# Side-chain replacements in a minibinder against a Spirosoma universal stress protein

The target is a universal stress protein from Spirosoma, or possibly one domain of it.

Target sequence: MKKALFITNCSVDSALALRNWAVENKQESIALTVVHPYDLESWELNKQAIKEAKQRAQYQLGSWLELLARLDGPDGWPGTLQTETLMASPRLAATIHLLLRTYDYVVVEDPWNQTPLVSAELLRRSGAQLCPLAESAGVLR

Starting binder sequence: RTLAELAREVLEDLRDTDDPDLRDIDEVSREKDDDGDTYIVLKSPGSRHPYFVEIDDDEYASLA

A model of the two together, with the target as the first chain:
Amino acid sequence: MKKALFITNCSVDSALALRNWAVENKQESIALTVVHPYDLESWELNKQAIKEAKQRAQYQLGSWLELLARLDGPDGWPGTLQTETLMASPRLAATIHLLLRTYDYVVVEDPWNQTPLVSAELLRRSGAQLCPLAESAGVLR
Amino acid sequence: RTLAELAREVLEDLRDTDDPDLRDIDEVSREKDDDGDTYIVLKSPGSRHPYFVEIDDDEYASLA
Repeated sequence: MKKALFITNCSVDSALALRNWAVENKQESIALTVVHPYDLESWELNKQAIKEAKQRAQYQLGSWLELLARLDGPDGWPGTLQTETLMASPRLAATIHLLLRTYDYVVVEDPWNQTPLVSAELLRRSGAQLCPLAESAGVLR
Repeated sequence: RTLAELAREVLEDLRDTDDPDLRDIDEVSREKDDDGDTYIVLKSPGSRHPYFVEIDDDEYASLA
């Protein structure tokens, strides 16, 4: 089973991007990890504020997963699904995951990839393949 | 790998980012909270809060 990392801002565009990638890879058994990084917007940092931000992020991710389910993706895909919320930027989430865990794919939406999520050197060292949806023009049609 | 080695690799990777808040990170540590959850903790001198990246117990233990 291939392992894939997907980092989402819980937008509609990210759900569409993931569904499109699922269609293109429906024949492959995927263990998918979906990560929703969140941040604090408060000047007052304490443990309660962090807990409340995590709860809001978990609710947002839950709603996003319901949206993803409604998009008519392939039956039985992914093979397994793990979801995480964590207080980090998308860059920190990608960096820490690639240093501590092994992935075959890092899946990104083309508009999402305007700022690199991870250095080329880290990708090379990890052996993960960056999978932008616009990488193959035929795939997005 | 050790925590010191992880910290070095993280800090080297962050020097290439476009985000000045991430470039300013100069401390990487690990923490276990009262509930037993385990984290990598990242701080900068200019940051209003640390960053917390949850890791699993095996990852935490391996960074001794």

Binding was never measured, and every structure and outcome described here is a computational prediction.

## Trial 1: p.Ile55Trp

Binder Ile55, in a loop, rests against target Leu100. Predicted affinity after p.Ile55Trp stands far below that of the running best, here the starting design, which is retained. The variant cannot be placed reliably on the target, perhaps because the site needs a compact hydrophobic side chain.

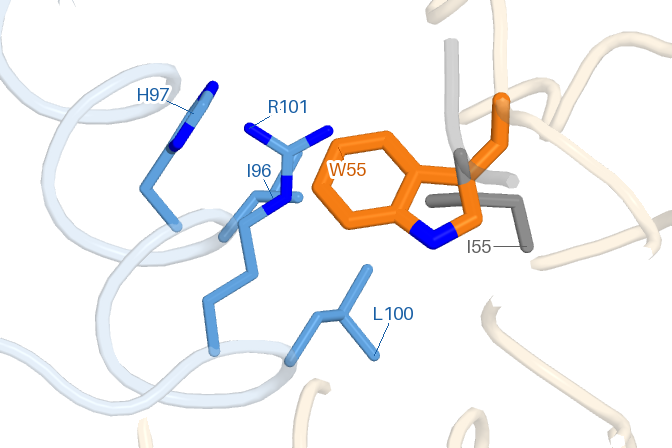
The p.Ile55Trp replacement near target Ile96, His97, Leu100 and Arg101, with the old side chain gray, the new one orange and target residues blue. Throughout, dashed lines are the polar contacts of just the one model drawn; the description keeps to bonds found in a majority of the models.

## Trial 2: p.Glu9Phe

Glu9, in the binder's first helix, touches target Leu99 and forms a salt bridge with Arg125. Under p.Glu9Phe, the modelled interface becomes neither stronger nor weaker, and Glu9 stays. The ring meets target Leu99, Glu121, Leu122 and Arg125, but this packing may only offset the loss of the salt bridge and of binder Asp13's contact with target Thr95.

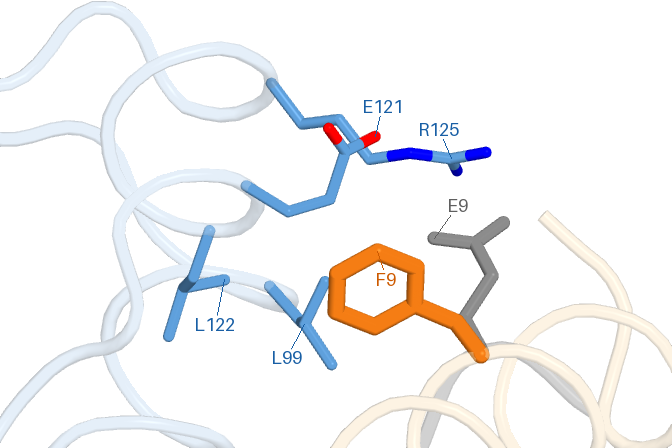
The p.Glu9Phe replacement with target Leu99, Glu121, Leu122 and Arg125.

## Trial 3: p.Asp13Phe and p.Arg48Gln

In the same helix, binder Asp13 forms a salt bridge and a backbone hydrogen bond with target Arg91, and hydrogen-bonds to Thr95 and Ser119. Binder loop residue Arg48 grazes target Trp43. After both replacements, the binder is predicted to bind as before, and neither is kept. Phe13 lies against target Thr95, Leu99, Glu121 and Leu122, Gln48 brushes Leu45, and binder Asp18 now pairs with Arg91. Packing seems to substitute for polar bonds without net gain.

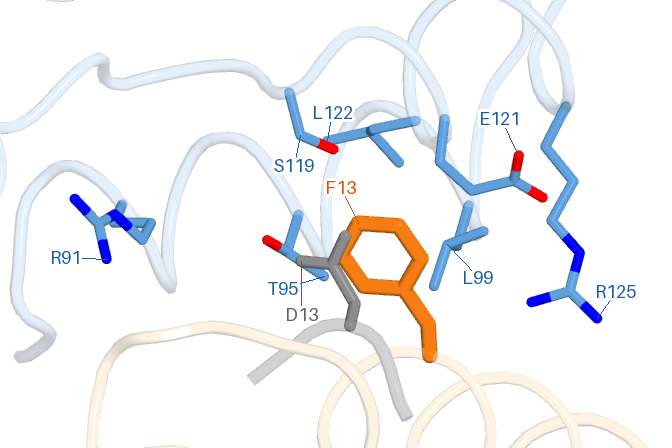
The p.Asp13Phe replacement with target Arg91, Thr95, Leu99, Ser119, Glu121, Leu122 and Arg125.

## Trial 4: p.Leu11Arg and p.Glu12Arg

Leu11 and Glu12, in the binder's first helix, have no lasting contact with the target. With both replacements in place, the binder is expected to bind better, and this variant becomes the running best.

Arg11 still makes no steady contact, and Arg12 approaches the like charge of target Arg125, so their own contacts do not explain the gain. Their neighbors rearrange, however. Binder Asp13 gives up its salt bridge to target Arg91 and hydrogen bond to Thr95, touches Leu122, and takes over from binder Glu9 in pairing with Arg125. Binder Leu14 gains contact with Arg91. The helix may be better seated, though neither replacement can be credited alone.

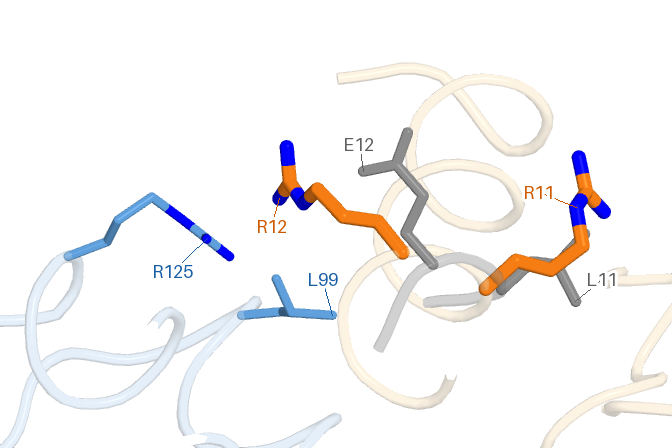
The p.Leu11Arg and p.Glu12Arg replacements with target Leu99 and Arg125.

## Trial 5: p.Tyr51Phe

Tyr51, in the binder's third strand, leans on target Leu92. Computed affinity following p.Tyr51Phe is maintained relative to the running best, which keeps tyrosine. Phe51 makes the same contact, suggesting that the hydroxyl contributes little.

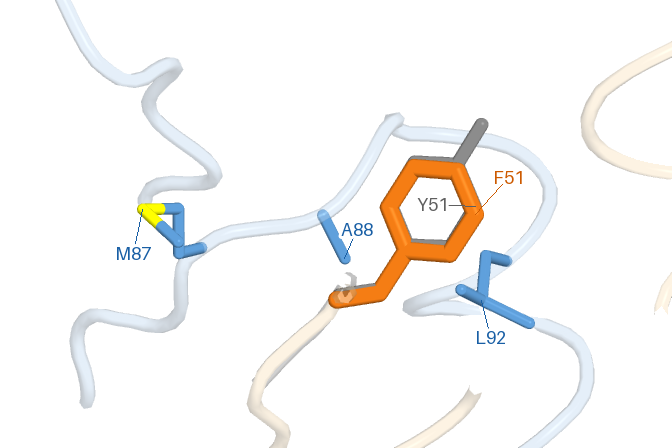
The p.Tyr51Phe replacement with target Met87, Ala88 and Leu92.

## Trial 6: p.Thr17Asn and p.Ile55Ser

Both binder residues lie in loops, Thr17 lightly touching target Arg91, and Ile55 now only skimming Leu100 and Arg101. The predicted effect on affinity is severely detrimental, and the pair is discarded. No dependable complex emerges. The two effects cannot be separated, but together with trial 1 the result is consistent with a need for isoleucine's shape and hydrophobicity at position 55.

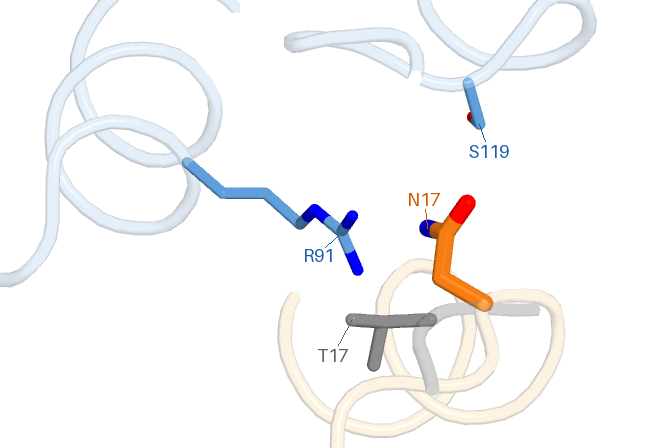
The p.Thr17Asn replacement with target Arg91 and Ser119.

## Trial 7: p.Ser47Arg

Binder Ser47 sits in a loop and makes no persistent target contact. Predicted affinity after p.Ser47Arg stands above that of the running best, and the replacement is carried forward. Arg47 forms a salt bridge with Asp39 in a target loop. The long, positive side chain reaches a carboxylate that serine did not, which probably outweighs the lost contact between binder Pro50 and target Leu45.

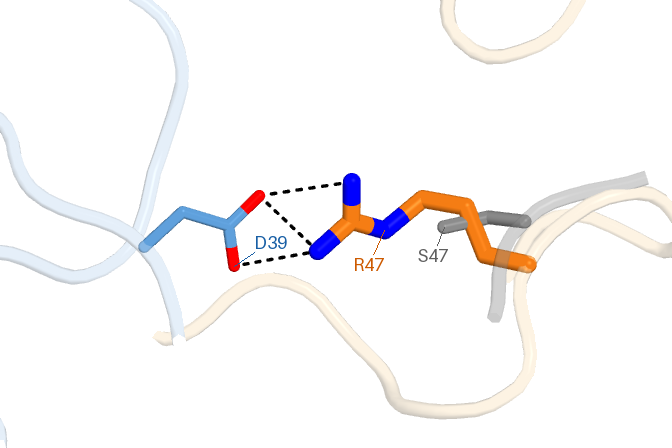
The p.Ser47Arg replacement with target Asp39.

## Trial 8: p.Phe52Leu and p.Glu54Pro

In the binder's third strand, Phe52 lies against target Met87 and shares a backbone hydrogen bond with it, while Glu54 forms a salt bridge with target Lys54. Under these replacements, the modelled interface becomes stronger, and both enter the running best.

Leu52 preserves both interactions with Met87. Pro54 gives up the salt bridge, but fits against target Glu84 and Leu86 and accepts a backbone hydrogen bond from Arg101. Proline restricts backbone motion and may hold the strand in a suitable shape, although neither replacement is tested alone.

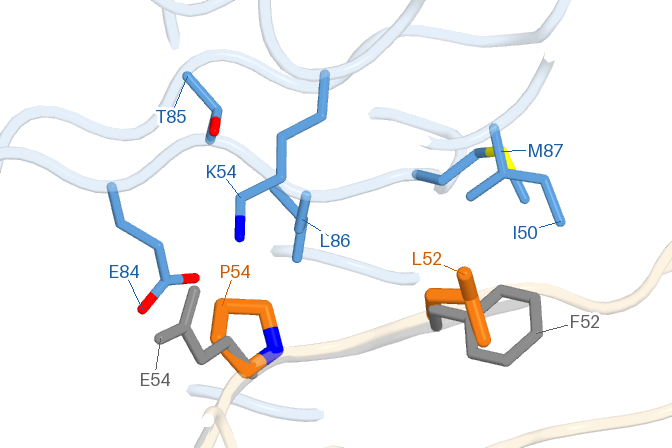
The p.Phe52Leu and p.Glu54Pro replacements with target Ile50, Lys54, Glu84, Thr85, Leu86 and Met87.

## Trial 9: p.Asp18Pro and p.Tyr51Phe

Binder loop residue Asp18 grazes target Thr115, and Tyr51 now contacts both Ala88 and Leu92 of the target. After these replacements, the binder is predicted to bind much as before, so the running best stands. Pro18 sits more closely against Thr115 and Phe51 keeps the ring contacts. The extra loop packing apparently adds little.

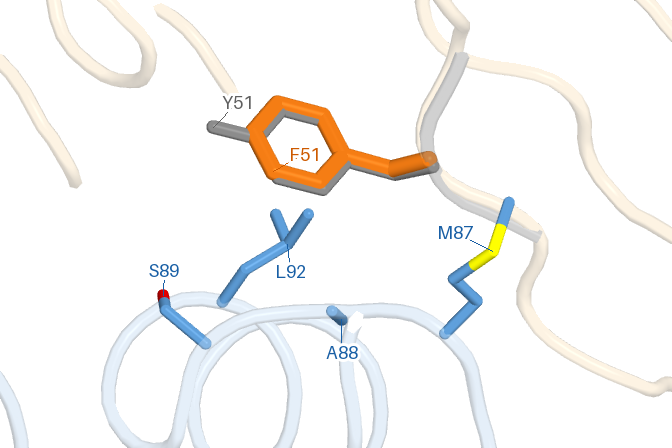
The p.Tyr51Phe replacement with target Met87, Ala88, Ser89 and Leu92.

## Trial 10: p.Leu6Glu

Leu6, in the binder's first helix, rests on target Leu99. With p.Leu6Glu in place, the binder is expected to bind far worse, and leucine is retained. The prediction finds no reliable binding arrangement. A carboxylate is costly to remove from water, and a leucine partner presumably offers nothing in return.

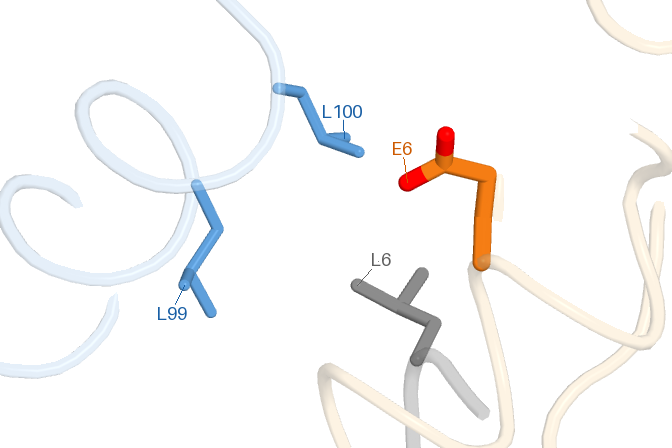
The p.Leu6Glu replacement with target Leu99 and Leu100.

## Trial 11: p.Asp13Leu and p.Thr17Ser

Binder Asp13 pairs with target Arg125, touches Leu122 and hydrogen-bonds through its backbone to Arg91, which binder Thr17 brushes. Computed affinity following these replacements is maintained, and neither is adopted. Leu13 keeps the backbone bond and meets target Thr95, Leu99, Glu121 and Leu122, while Ser17 still brushes Arg91. Binder Glu9 recovers its salt bridge with Arg125, and binder Arg12 pairs with Glu121. As in trial 3, neighboring charges seem to compensate for the missing aspartate.

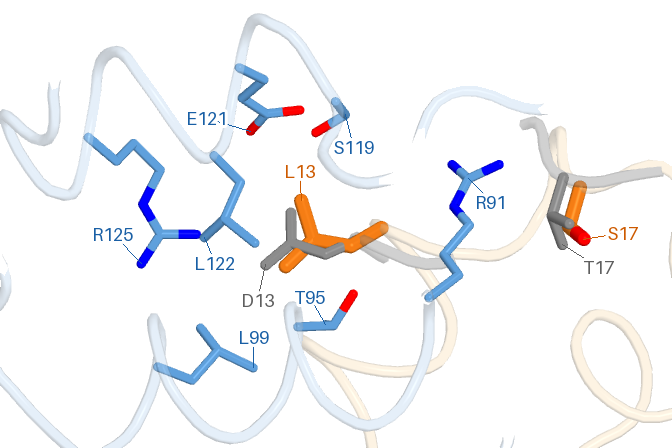
The p.Asp13Leu and p.Thr17Ser replacements with target Arg91, Thr95, Leu99, Ser119, Glu121, Leu122 and Arg125.

## Trial 12: p.Tyr51Phe and p.Asp56Thr

Binder Tyr51 covers target Ala88 and Leu92, whereas loop residue Asp56 has no regular target partner. No effect on affinity is expected, and the running best is unchanged. Phe51 preserves the packing, and Thr56 makes only a glancing contact with target Arg101, probably too slight to matter.

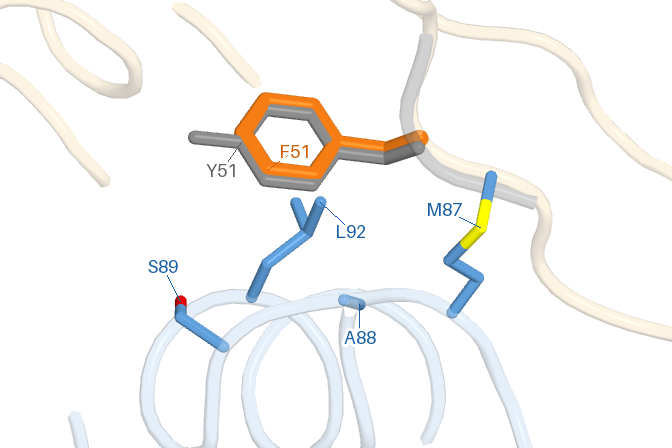
The p.Tyr51Phe replacement with target Met87, Ala88, Ser89 and Leu92.

## Trial 13: p.Val53Ile

Val53, in the binder's third strand, contacts target Leu86 and Ile96. Predicted affinity after p.Val53Ile stands level with that of the running best, so valine remains. Ile53 keeps these contacts and also reaches target Leu92. The site seems to accommodate the extra carbon without rewarding it.

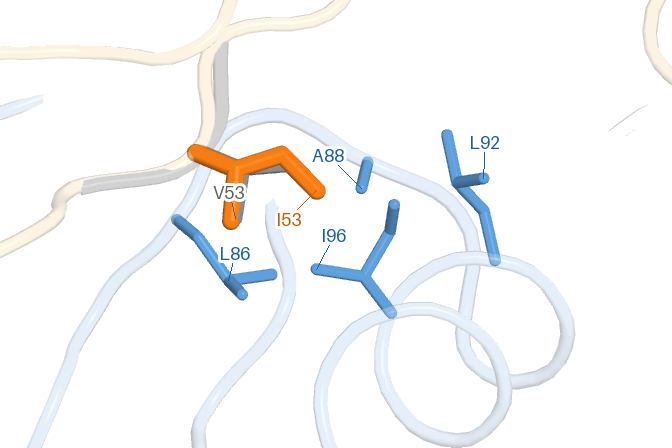
The p.Val53Ile replacement with target Leu86, Ala88, Leu92 and Ile96.

## Trial 14: p.Tyr51Trp

The ring of binder Tyr51 lies over target Ala88 and Leu92. Under p.Tyr51Trp, the modelled interface is neither strengthened nor weakened, and tyrosine stays. Trp51 touches the same residues, suggesting that any of the aromatic rings tried covers this small hydrophobic patch adequately.

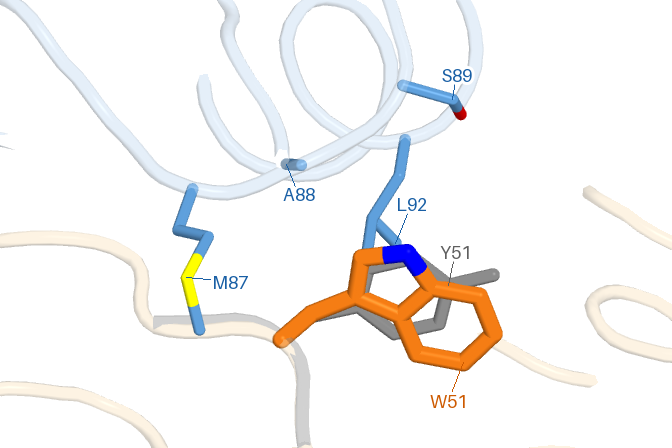
The p.Tyr51Trp replacement with target Met87, Ala88, Ser89 and Leu92.

## Trial 15: p.Val10Gln

Val10, in the binder's first helix, is in light contact with target Leu92, Ile96 and Leu99. After p.Val10Gln, the binder is predicted to bind far more loosely, and the variant is dropped. Its position on the target becomes uncertain. Although valine's contacts are faint, its surroundings are hydrophobic and probably ill suited to a longer, polar side chain.

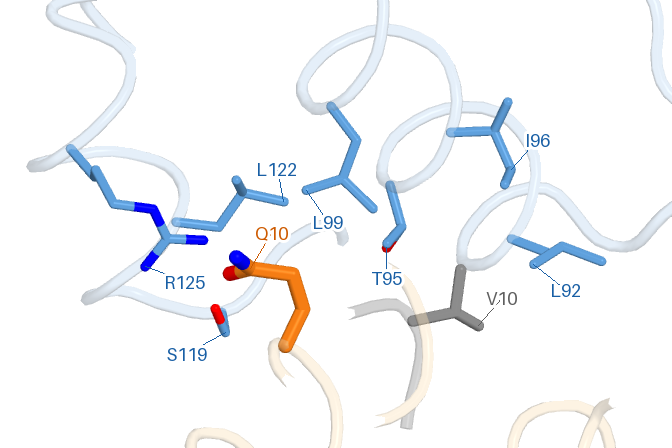
The p.Val10Gln variant, overlaid on the earlier design's pose, with target Leu92, Thr95, Ile96, Leu99, Ser119, Leu122 and Arg125.

## Trial 16: p.Thr17Ser

Binder loop residue Thr17 just reaches target Arg91. With p.Thr17Ser alone, the binder is expected to bind about equally well, and threonine is kept. Ser17 makes the same faint contact, so the methyl group appears dispensable. This suggests that p.Asp13Leu is also close to neutral in trial 11.

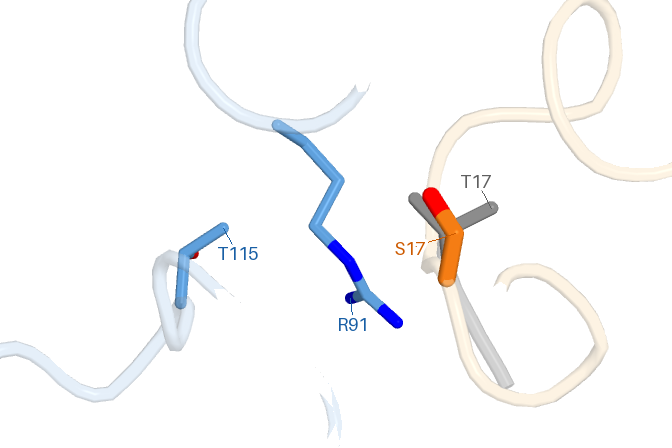
The p.Thr17Ser replacement with target Arg91 and Thr115.

## Trial 17: p.Leu14Ile and p.His49Arg

Leu14, in the binder's first helix, lies against target Arg91 and Thr95. Binder loop residue His49 hydrogen-bonds to target Asp39 and touches Leu40, Leu45 and Met87. Computed affinity following these replacements decreases, and the running best is retained.

Ile14 contacts only Thr95. Arg49 forms a salt bridge with Asp39 and touches Leu40, hydrogen-bonding to its backbone, but leaves Leu45 and Met87. Lost packing at either position could be responsible, and a further charge may add little where binder Arg47 already pairs with Asp39.

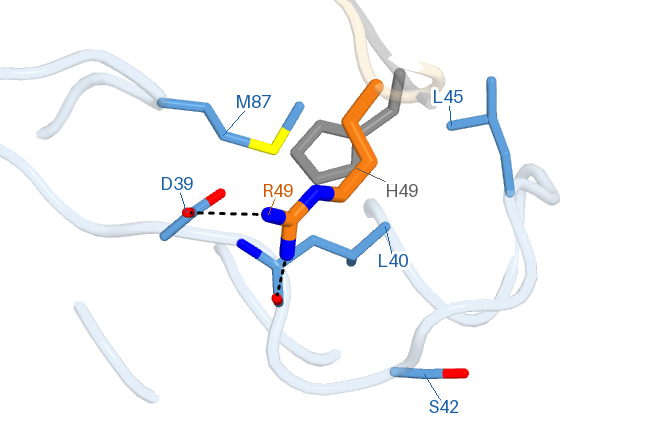
The p.His49Arg replacement with target Asp39, Leu40, Ser42, Leu45 and Met87.

## Trial 18: p.Arg15Val and p.Glu59Ser

Arg15, in the binder's first helix, grazes target Glu121, and Glu59, in its third helix, forms a salt bridge with target Arg101. The predicted effect on affinity is strongly detrimental, and neither replacement is kept. Val15 has no steady contact, Ser59 merely brushes target Leu100, and binder Pro54 loses its hydrogen bond to Arg101. The release of Arg101 is a plausible cause, though p.Arg15Val may contribute.

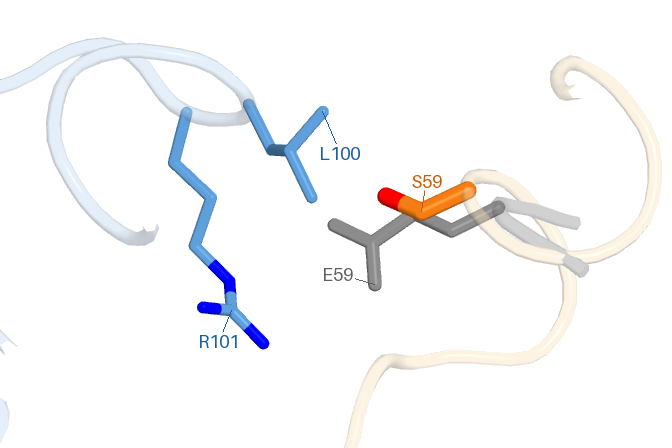
The p.Glu59Ser replacement with target Leu100 and Arg101.

## Trial 19: p.Leu14Asn and p.Ile25Leu

Binder Leu14 rests against target Arg91 and Thr95, and binder loop residue Ile25 lightly touches Leu92. Predicted affinity after these replacements stands below that of the running best, which is retained. Asn14 hydrogen-bonds to Arg91 and Thr95 in place of packing, and Leu25 loses steady contact. Both variants lacking Leu14 fare worse, hinting that leucine's shape matters, but each carries a second replacement.

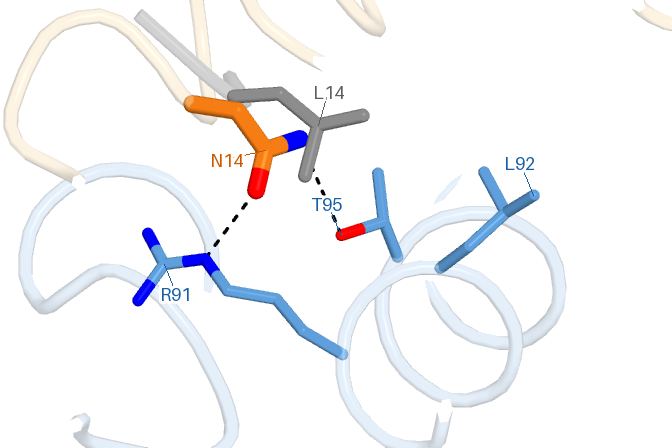
The p.Leu14Asn replacement with target Arg91, Leu92 and Thr95.

## The final design

The overall best is the design from trial 8, carrying p.Leu11Arg, p.Glu12Arg, p.Ser47Arg, p.Phe52Leu and p.Glu54Pro. Its interface is modelled with confidence, and it is predicted to bind far better than the starting design.

Final binder sequence: RTLAELAREVRRDLRDTDDPDLRDIDEVSREKDDDGDTYIVLKSPGRRHPYLVPIDDDEYASLA

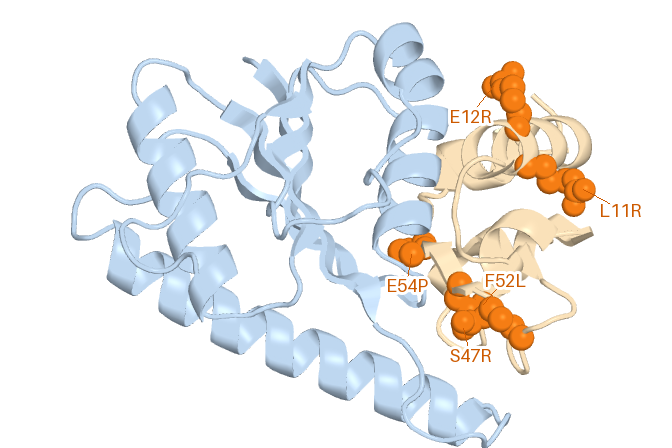
The whole final complex, with the target pale blue, the binder pale orange and side chains that differ from the start as orange spheres.

## What the target asks of a binder

The predictions favor nonpolar side chains against the target helix bearing Leu92, Ile96, Leu99 and Leu100: binder Leu6 and Val10, Ile55 and, less certainly, Leu14. Along target Leu86 to Ala88, they favor a binder strand with an aromatic ring at 51, a backbone hydrogen bond from 52, valine or isoleucine at 53, and Pro54 in combination with Leu52.

Around this core, the favored design matches target charges. Binder Arg47 and His49 meet target Asp39, binder Glu59 meets Arg101, and binder Asp13, Asp16 and Asp37 pair with Arg125, Arg91 and Lys54, respectively. Binder Arg11 and Arg12 are favored together, for reasons that remain unclear.

The predictions argue against glutamate at binder position 6, glutamine at 10 and tryptophan at 55, and probably against removing the acid at 59. Extra hydrophobic bulk at 9, 13, 51 or 53 is tolerated but brings no predicted gain.